# Mutating an antibody Fv against signal recognition particle 19 kDa protein

The target is signal recognition particle 19 kDa protein from Candidatus Bathyarchaeota archaeon: MRRRDEIVLWPAYFDLTKTRSQGRRVPKKLAKANPSVDDIAKALQSLNVPHRIVPDAAYPRIPYERKGMILVKKVMPKNKFIKEVAAKIESSRSISGARKT

The starting Fv, with heavy (HC) and light (LC) chains each numbered sequentially: VH: QVQLVQSGAEVKKPGASVKVSCKASGYTSTYDNVHWVRQAPGQGLEWMGTIALSDGSTNYAQKFQGRVSMTRDTSTSTVYMELSSLRYEDTAVYYCARTVALPIGGGELYFGSYLDYWGQGTLVTVSS VL: QSVLTQPASVSGSPGQSITISCTGTSSDVVILNLVSWYQQHPGKAPKLMIYEVSKRASGVSSRFSGSKSGNTASLTISGLQAEDEADYYCFSLLRGGKMVFGGGTKLTVL

Backbone model:
């Protein structure tokens, strides 16, 4: 359930394999092939932005794909925020393999 | 309920490093963030940075960039903060604090940005 | 100066209401919709009182309330009691994921 002070982020917004008419909202330079809600959540965690994950939601433009969505506290205008999240997802990809455990 | 227990007080010389631990017990989540906050004697609270437990990513206050390192050990539910090149003004109580991701029904998980659980604090004294 | 500005001290008599302000220097930098408030007694760790402007943390008296108008968040304590004497800090998110405390306010109960 979406609250009035939340915006929705769909994986399709960041998906390199989607056209803009299919729901991509960032330039391909900022997109990732087949992004997940987990990719978005990790970016939001590093930005300290409150969010909640809805794991089985279907994107209305692609209703047969149930990849989930993330509901995020609105902290800035949505289009600007989407680009910042995309940039954070992209920078996380460049830090591969460094896991401490 | 989450309980955070920190390592004991330390005395260090200028130029040395200190590593403070923060061990969690009770409910935790891979979406939890752990923050480090310090308080010099008679002064206010100062946010130092955040480590995200999901992937170990960090976000440091500009003031500490280059001197602070935050790490995690998921097998022991412990987070570490290391501060290097210590100065006299680094004398403070160092707190860990945790933002716990909450199950909210329907398979949803909520992550806030407030510090709802705090460790007891670790006094670090920098003295010659 | 902190990005979040609080008065250094406030005082009130038992039974009165008092308000502690927390003002951001720029709305483009500080996200006051996420402000939280912490109480700290001497020698103790801080305790979360209010989060997300006006939501009360579990176990916190209804005498504590929070609000926001423009670039200023406020903590209001009604029915002031001796145990409310403490330091109070606001805390919020900055752009880029940085976070900041206000400078703190010492509340004295007269």
């Amino acid at each position: 359930m979406r609250r009035r002070d939340e915006i929705v982020l769909w994986p399709a917004y960041f998906d390199l394999t989607k056209t803009r008419s299919q729901g991509r909202r960032v330039p391909k330079k900022l997109a990732k092939a087949n992004p997940s809600v987990d990719d978005i959540a990790k970016a939001l965690q590093s930005l300290n932005v409150p969010h909640r994950i809805v794991p089985d939601a279907a994107y209305p433009r692609i209703p047969y794909e149930r990849k989930g969505m993330i509901l995020v506290k609105k902290v800035m205008p949505k289009n600007k925020f989407i680009k910042e999240v995309a940039a954070k997802i992209e920078s996380s990809r460049s830090i591969s393999g460094a896991r401490k455990t | 309920q989450v309980q955070l227990v920190q390592s004991g007080a330390e005395v260090k010389k200028p130029g040395a490093s200190v590593k403070v631990s923060c061990k969690a017990s009770g409910y935790t989540s891979t979406y939890d963030n752990v923050h480090w906050v310090r308080q010099a004697p008679g002064q206010g609270l100062e946010w130092m940075g955040t480590i995200a437990l999901s992937d170990g990513s960090t976000n440091y206050a500009q003031k500490f960039q280059g001197r602070v390192s935050m790490t995690r050990d998921t097998s022991t539910s412990t987070v570490y903060m290391e501060l290097s090149s210590l100065r006299y003004e680094d004398t403070a109580v160092y707190y860990c604090a945790r933002t716990v991701a909450l199950p909210i029904g329907g398979g949803e998980l909520y992550f806030g940005s407030y510090l709802d659980y705090w460790g007891q604090g670790t006094l670090v004294t920098v003295s010659s | 100066q902190s990005v979040l500005t609080q008065p250094a001290s406030v005082s009130g008599s038992p039974g009165q209401s008092i308000t502690i302000s927390c003002t951001g220097t720029s709305s483009d930098v500080v996200i006051l919709n996420l402000v939280s408030w912490y109480q700290q007694h001497p020698g103790k760790a801080p305790k979360l009182m209010i989060y997300e402007v006006s939501k009360r943390a579990s176990g916190v008296s209804s005498r504590f309330s929070g609000s926001k108008s423009g670039n200023t968040a406020s903590l209001t304590i009604s029915g002031l009691q001796a145990e409310d004497e403490a330091d109070y800090y606001c805390f919020s998110l900055l752009r880029g994921g940085k976070m900041v405390f206000g400078g703190g306010t010492k509340l004295t109960v007269l």

All structures and binding effects here are predictions; none is measured.

## Candidate 1: HC Y to I at position 31

Q: Does isoleucine at this CDR-H1 position hurt binding?

A: No, predicted binding is essentially unchanged. HC Y31 hydrogen-bonds to target D38 and rests against target Q45. Isoleucine trades both for a backbone hydrogen bond to target Q45, apparently an even exchange. The starting design remains the parent.

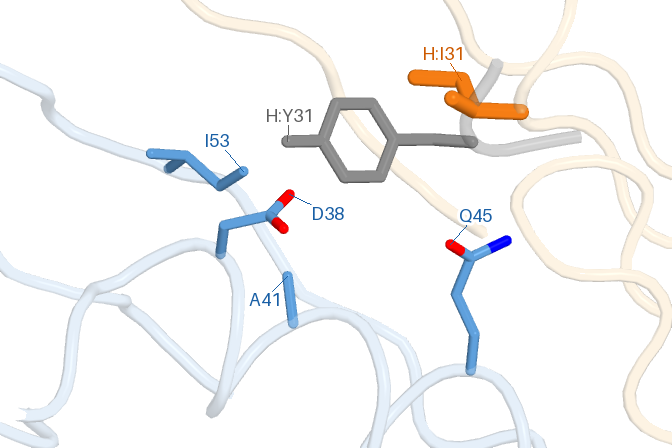
HC Y (gray) to I (orange) at position 31, with target D38, A41, Q45 and I53 in blue. Each close-up shows one of several predicted models, with close polar atoms joined by dashes; the discussion ignores those that don't recur across predictions.

## Candidate 2: LC L to H at position 93

Q: Is histidine here in CDR-L3 bad news for binding?

A: No, the prediction is neutral. LC L93 lies against target N48 and V49. Histidine lets go of V49, but stays against N48 and hydrogen-bonds to its backbone. Even new contacts from LC N33 and L34 to target K74 and V75 bring no net benefit, so the parent stays.

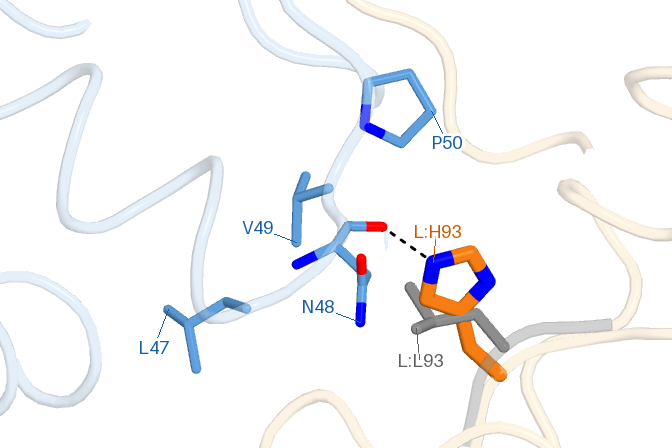
LC L to H at position 93, with target L47, N48, V49 and P50.

## Candidate 3: HC N to L at position 59

Q: With this leucine in CDR-H2, is the complex more or less stable?

A: About equally stable, as modelled. HC N59 hydrogen-bonds to the backbone of target S46, while leucine only grazes target S46 and N48. That bond seems dispensable, but the mutation is not kept.

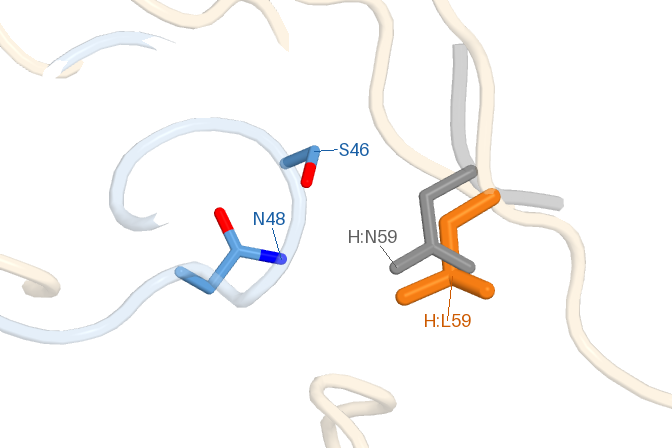
HC N to L at position 59, with target S46 and N48.

## Candidate 4: HC E to K at position 108

Q: Does this charge reversal in CDR-H3 improve complementarity?

A: No, computed binding is about the same. HC E108 forms a salt bridge with target R52 and leans on target V54; lysine merely brushes target I53. The bridge from LC R95 to target E84 also goes, while HC Y110 gains contact with target P50. The contacts don't explain why the losses cost so little. The parent stands.

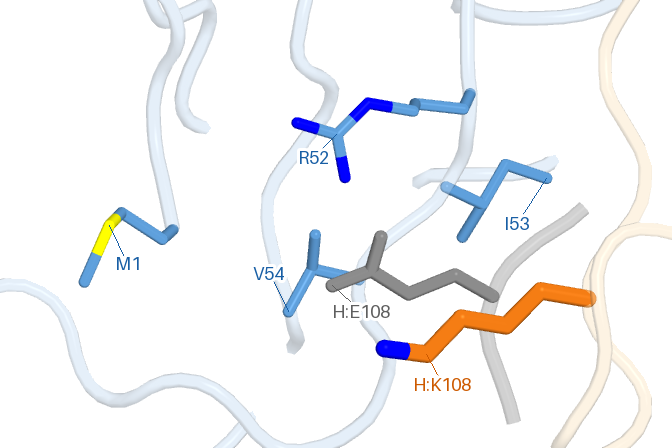
HC E to K at position 108, with target R52, I53 and V54.

## Candidate 5: HC Y to R at position 31

Q: Does this CDR-H1 arginine variant gain or lose affinity?

A: It gains predicted affinity and becomes the parent. Tyrosine's hydrogen bond to target D38 becomes a salt bridge, and its packing against target Q45 gives way to a backbone hydrogen bond. HC S54 loses its own bond to that glutamine. Isoleucine makes the same backbone bond without benefit, so pairing a positive side chain with the acidic D38 is the likelier cause.

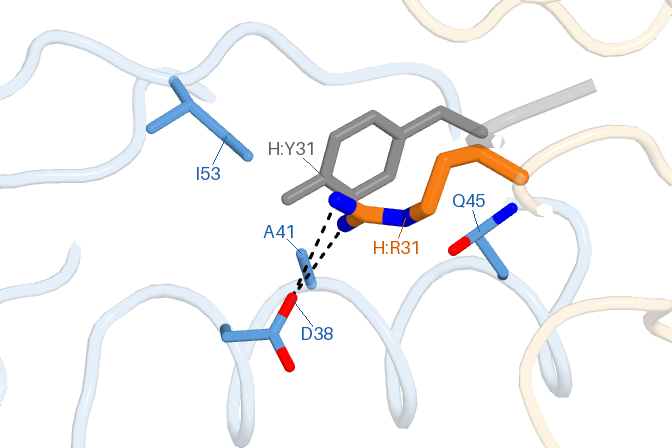
HC Y to R at position 31, with target D38, A41, Q45 and I53.

## Candidate 6: HC L to I at position 109, HC F to Y at position 111, LC K to I at position 55

Q: Do these CDR-H3 and CDR-L2 mutations hurt binding?

A: No, expected binding hardly moves. HC I109 loses leucine's main-chain hydrogen bond with target I53. HC Y111 holds target H51 but drops phenylalanine's contacts with target Q45 and I53. LC I55 makes no lasting contact, yet removes a positive charge near target R3 and K73. That relief, plus new contacts from HC S54 and LC R95, may offset the losses. The parent is unchanged.

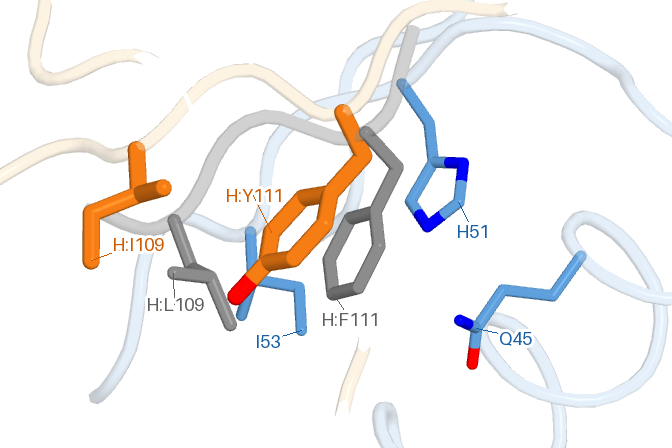
HC F to Y at position 111 and L to I at position 109, with target Q45, H51 and I53.

## Candidate 7: HC N to L at position 33

Q: Is this CDR-H1 leucine bad news for binding?

A: Yes, predicted binding suffers badly. HC N33 hydrogen-bonds to target N48 and the backbone of target Q45. Leucine is similar in size but has no amide, and simply sits against Q45. HC T50 also loses its bond to target N48, suggesting a polar network that hydrophobic contact cannot replace. The parent keeps asparagine.

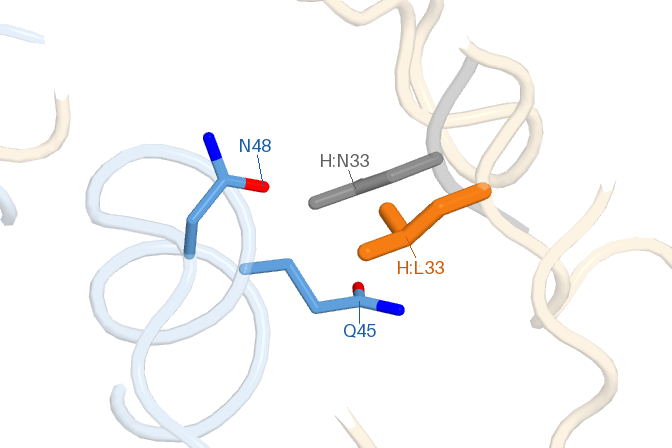
HC N to L at position 33, with target Q45 and N48.

## Candidate 8: HC L to M at position 109, HC F to T at position 111, LC M to D at position 99

Q: With these CDR-H3 and CDR-L3 mutations, is the complex more or less stable?

A: Much less stable in the model, so none is kept. HC M109 loses the backbone bond with target I53, and HC T111 retains target H51 but not Q45 or I53. LC D99 hydrogen-bonds to target N48 where methionine packs, while HC T50 loses its bond to that residue. New contacts from HC D32, N33 and A52 to target Q45 don't compensate. A charge may disturb the network around target N48, though no mutation can be blamed alone.

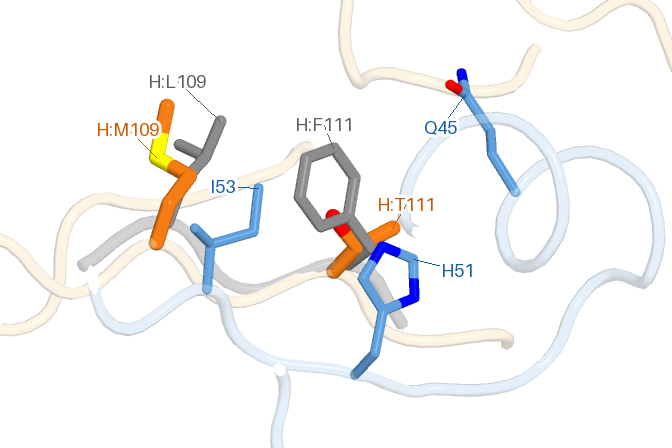
HC F to T at position 111 and L to M at position 109, with target Q45, H51 and I53.

## Candidate 9: HC F to L at position 111

Q: Does this CDR-H3 leucine improve complementarity?

A: Yes, predicted binding improves, making this the parent. Leucine gives up target I53 but preserves the packing against target Q45 and H51 and the backbone bond with H51. HC D32, N33 and A52 gain contacts with target Q45. Those also appear in candidate 8, so they are no guarantee. Perhaps leucine is small enough to let them form yet large enough to reach Q45 itself.

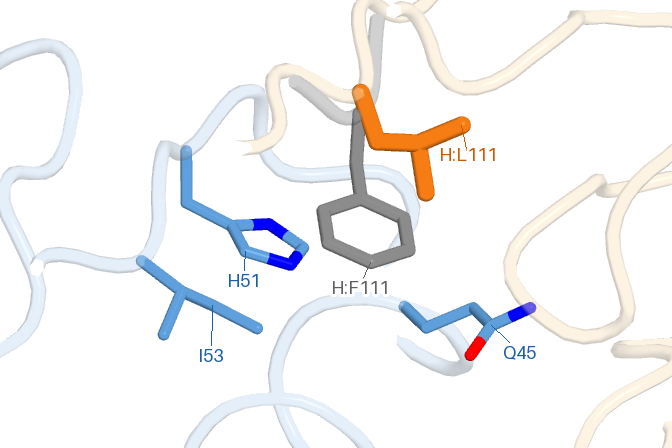
HC F to L at position 111, with target Q45, H51 and I53.

## Candidate 10: HC V to S at position 34, HC D to S at position 116, LC I to F at position 31

Q: Does this triple variant gain or lose affinity?

A: It gains computed affinity, and all three mutations carry forward. Neither HC position, in CDR-H1 and CDR-H3, steadily touches the target before or after. In CDR-L1, LC F31 meets target V75 as isoleucine does, while LC N33 gains a bond to the backbone of target K74 and HC R31 settles against target A41. The broader ring may suit valine's hydrophobic surface, or the serines may act indirectly; their effects can't be separated.

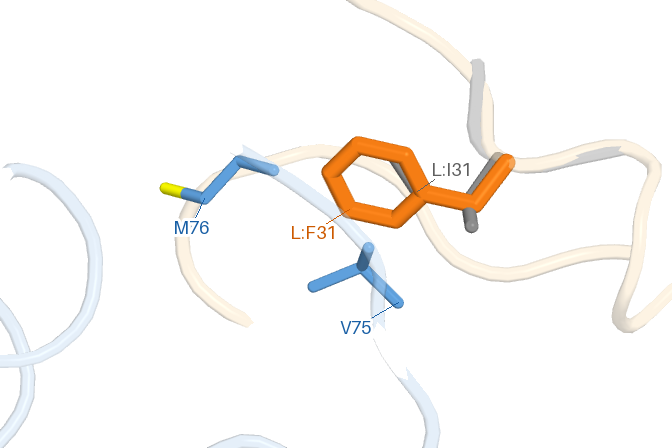
LC I to F at position 31, with target V75 and M76.

## Candidate 11: LC V to D at position 29

Q: Does this CDR-L1 aspartate hurt binding?

A: No, modelled binding is essentially unchanged. Neither residue holds a contact with the target, which probably explains why the charge is tolerated. The parent keeps valine.

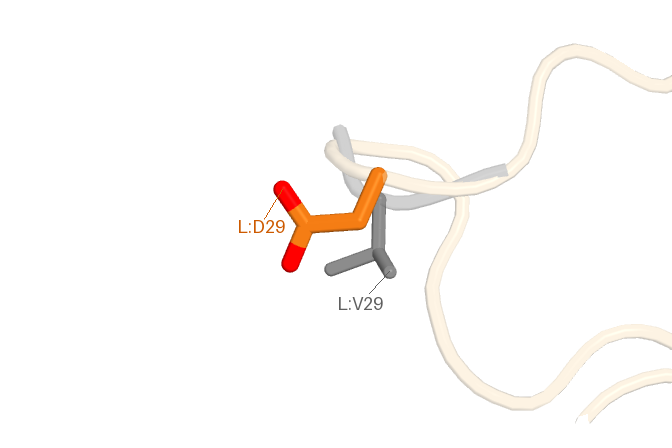
LC V to D at position 29, with no target residue close enough to show.

## Candidate 12: HC S to N at position 113

Q: Is this CDR-H3 asparagine bad news for binding?

A: No, it's predicted to be neutral. Like serine, it touches target P50, and it adds packing against target N48 and a hydrogen bond to that residue's backbone. The bond may only repay the cost of stripping water from the amide. Serine stays.

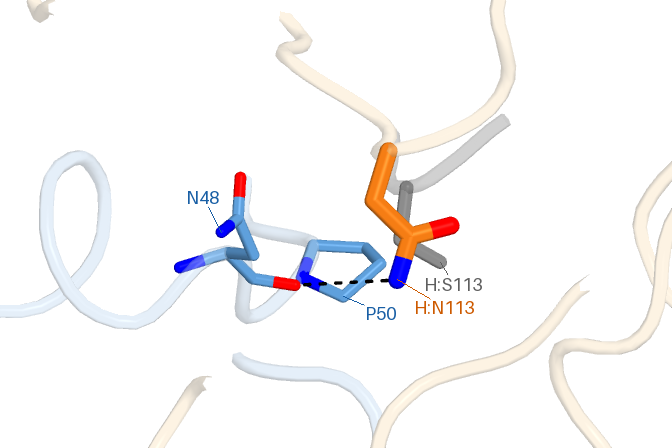
HC S to N at position 113, with target N48 and P50.

## Candidate 13: HC T to A at position 30, Y to L at position 110, G to L at position 112

Q: With these CDR-H1 and CDR-H3 mutations, is the complex more or less stable?

A: Far less stable, by prediction. HC A30 loses threonine's backbone bond to target Q45. HC Y110 spreads across target P50, H51 and R52, whereas leucine only skims the last two. HC L112, like glycine, hardly reaches target P50. Lost aromatic packing is a plausible cause, but so is the missing bond, or a loop shape that needs glycine. The parent stands.

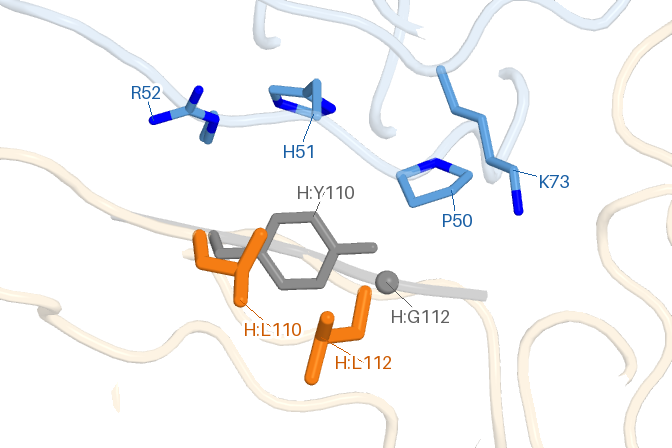
HC Y to L at position 110 and G to L at position 112, with target P50, H51, R52 and K73.

## Candidate 14: HC L to E at position 102, P to S at position 103, S to N at position 113

Q: Do these CDR-H3 mutations improve complementarity?

A: No, expected binding stays level. HC positions 102 and 103 have no lasting target contact in either form. HC N113 again adds target N48 to serine's contact with target P50, while LC R95 slips off target M76. Nothing carries forward.

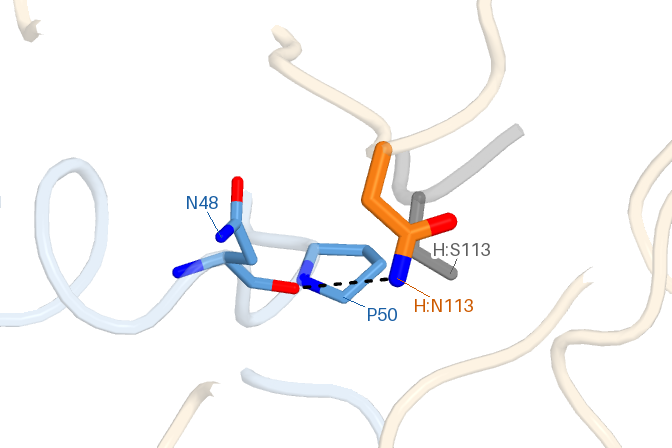
HC S to N at position 113 in this candidate, with target N48 and P50.

## Candidate 15: HC R to K at position 31, HC S to T at position 113, LC F to W at position 31

Q: Does this variant gain or lose affinity?

A: It loses a great deal of predicted affinity and is dropped. HC K31 gives up arginine's packing against target A41 and backbone bond to target Q45, only brushing target D38 and Q45. HC T113 adds a bond to the backbone of target N48, and LC W31 extends from target V75 to M76. Lysine may be a poor substitute for arginine's broad, flat tip, though the extra bulk at the other sites could also matter.

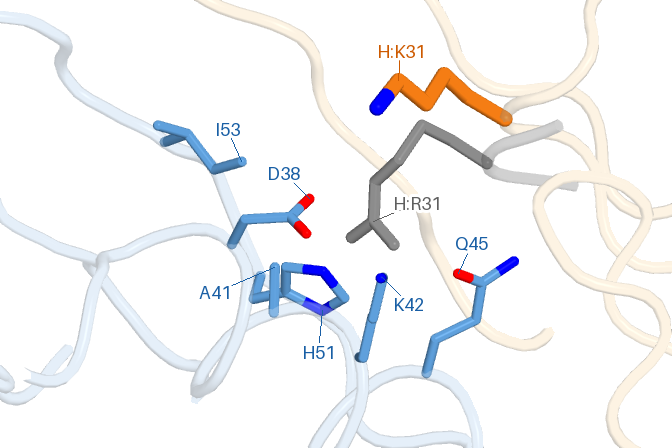
HC R to K at position 31, with target D38, A41, K42 and Q45.

## Candidate 16: HC R to Y at position 31, HC L to Y at position 111, LC F to G at position 31

Q: Do these three mutations hurt binding?

A: Yes, they hurt predicted binding. HC Y31 keeps the backbone bond to target Q45 but leaves target A41, and HC Y111 holds target H51 but leaves Q45. LC G31 has no side chain for target V75, which LC V30 contacts instead. HC L109 also loses its backbone bond with target I53. The cost is plausibly shared, and the parent stays.

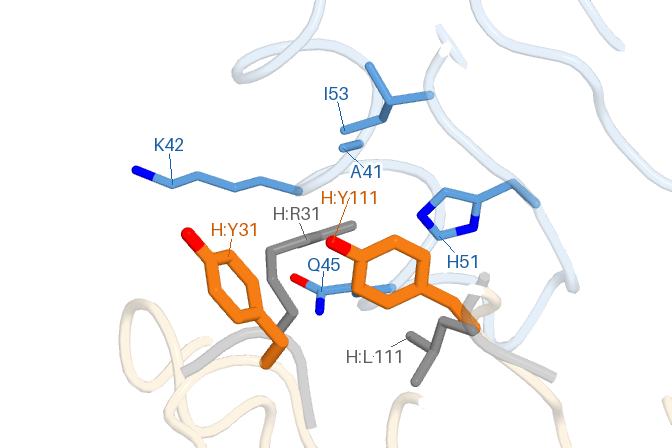
HC L to Y at position 111 and R to Y at position 31, with target A41, Q45, H51 and I53.

## What this target wants

The best design overall is candidate 10: VH: QVQLVQSGAEVKKPGASVKVSCKASGYTSTRDNSHWVRQAPGQGLEWMGTIALSDGSTNYAQKFQGRVSMTRDTSTSTVYMELSSLRYEDTAVYYCARTVALPIGGGELYLGSYLSYWGQGTLVTVSS VL: QSVLTQPASVSGSPGQSITISCTGTSSDVVFLNLVSWYQQHPGKAPKLMIYEVSKRASGVSSRFSGSKSGNTASLTISGLQAEDEADYYCFSLLRGGKMVFGGGTKLTVL

It differs from the start by carrying HC R31, S34, L111 and S116 and LC F31. It is predicted to bind far better, with a confidently modelled interface.

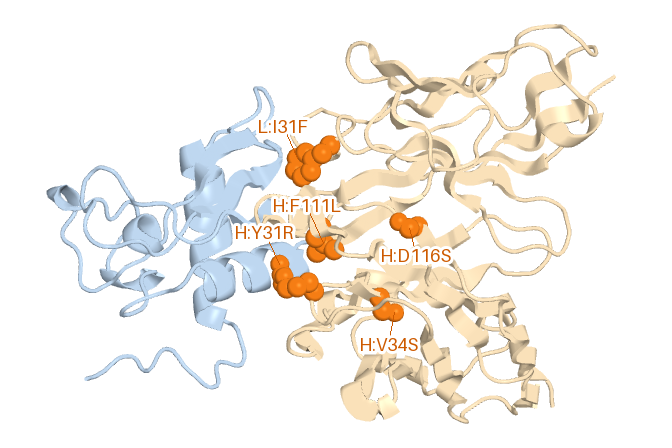
The final complex, with the target pale blue, the binder pale orange and the mutated side chains as orange spheres.

The predictions favor a polar network around target Q45 and N48, built on HC N33 and T50. They prefer arginine at HC position 31, although its salt bridge to target D38 is absent from the final model, and a medium-sized hydrophobic leucine at HC position 111. The backbones of HC L109 and L111 pair with the target strand at I53 and H51. Combined mutations suggest, less firmly, an aromatic HC Y110 over target P50 to R52, glycine at HC position 112, LC F31 against target V75 and an uncharged LC M99 beside target N48.

Extra hydrogen bonds to the backbone of target N48 bring no predicted gain by themselves. The clearest thing to avoid is trading the amide of HC N33 for a hydrophobic side chain.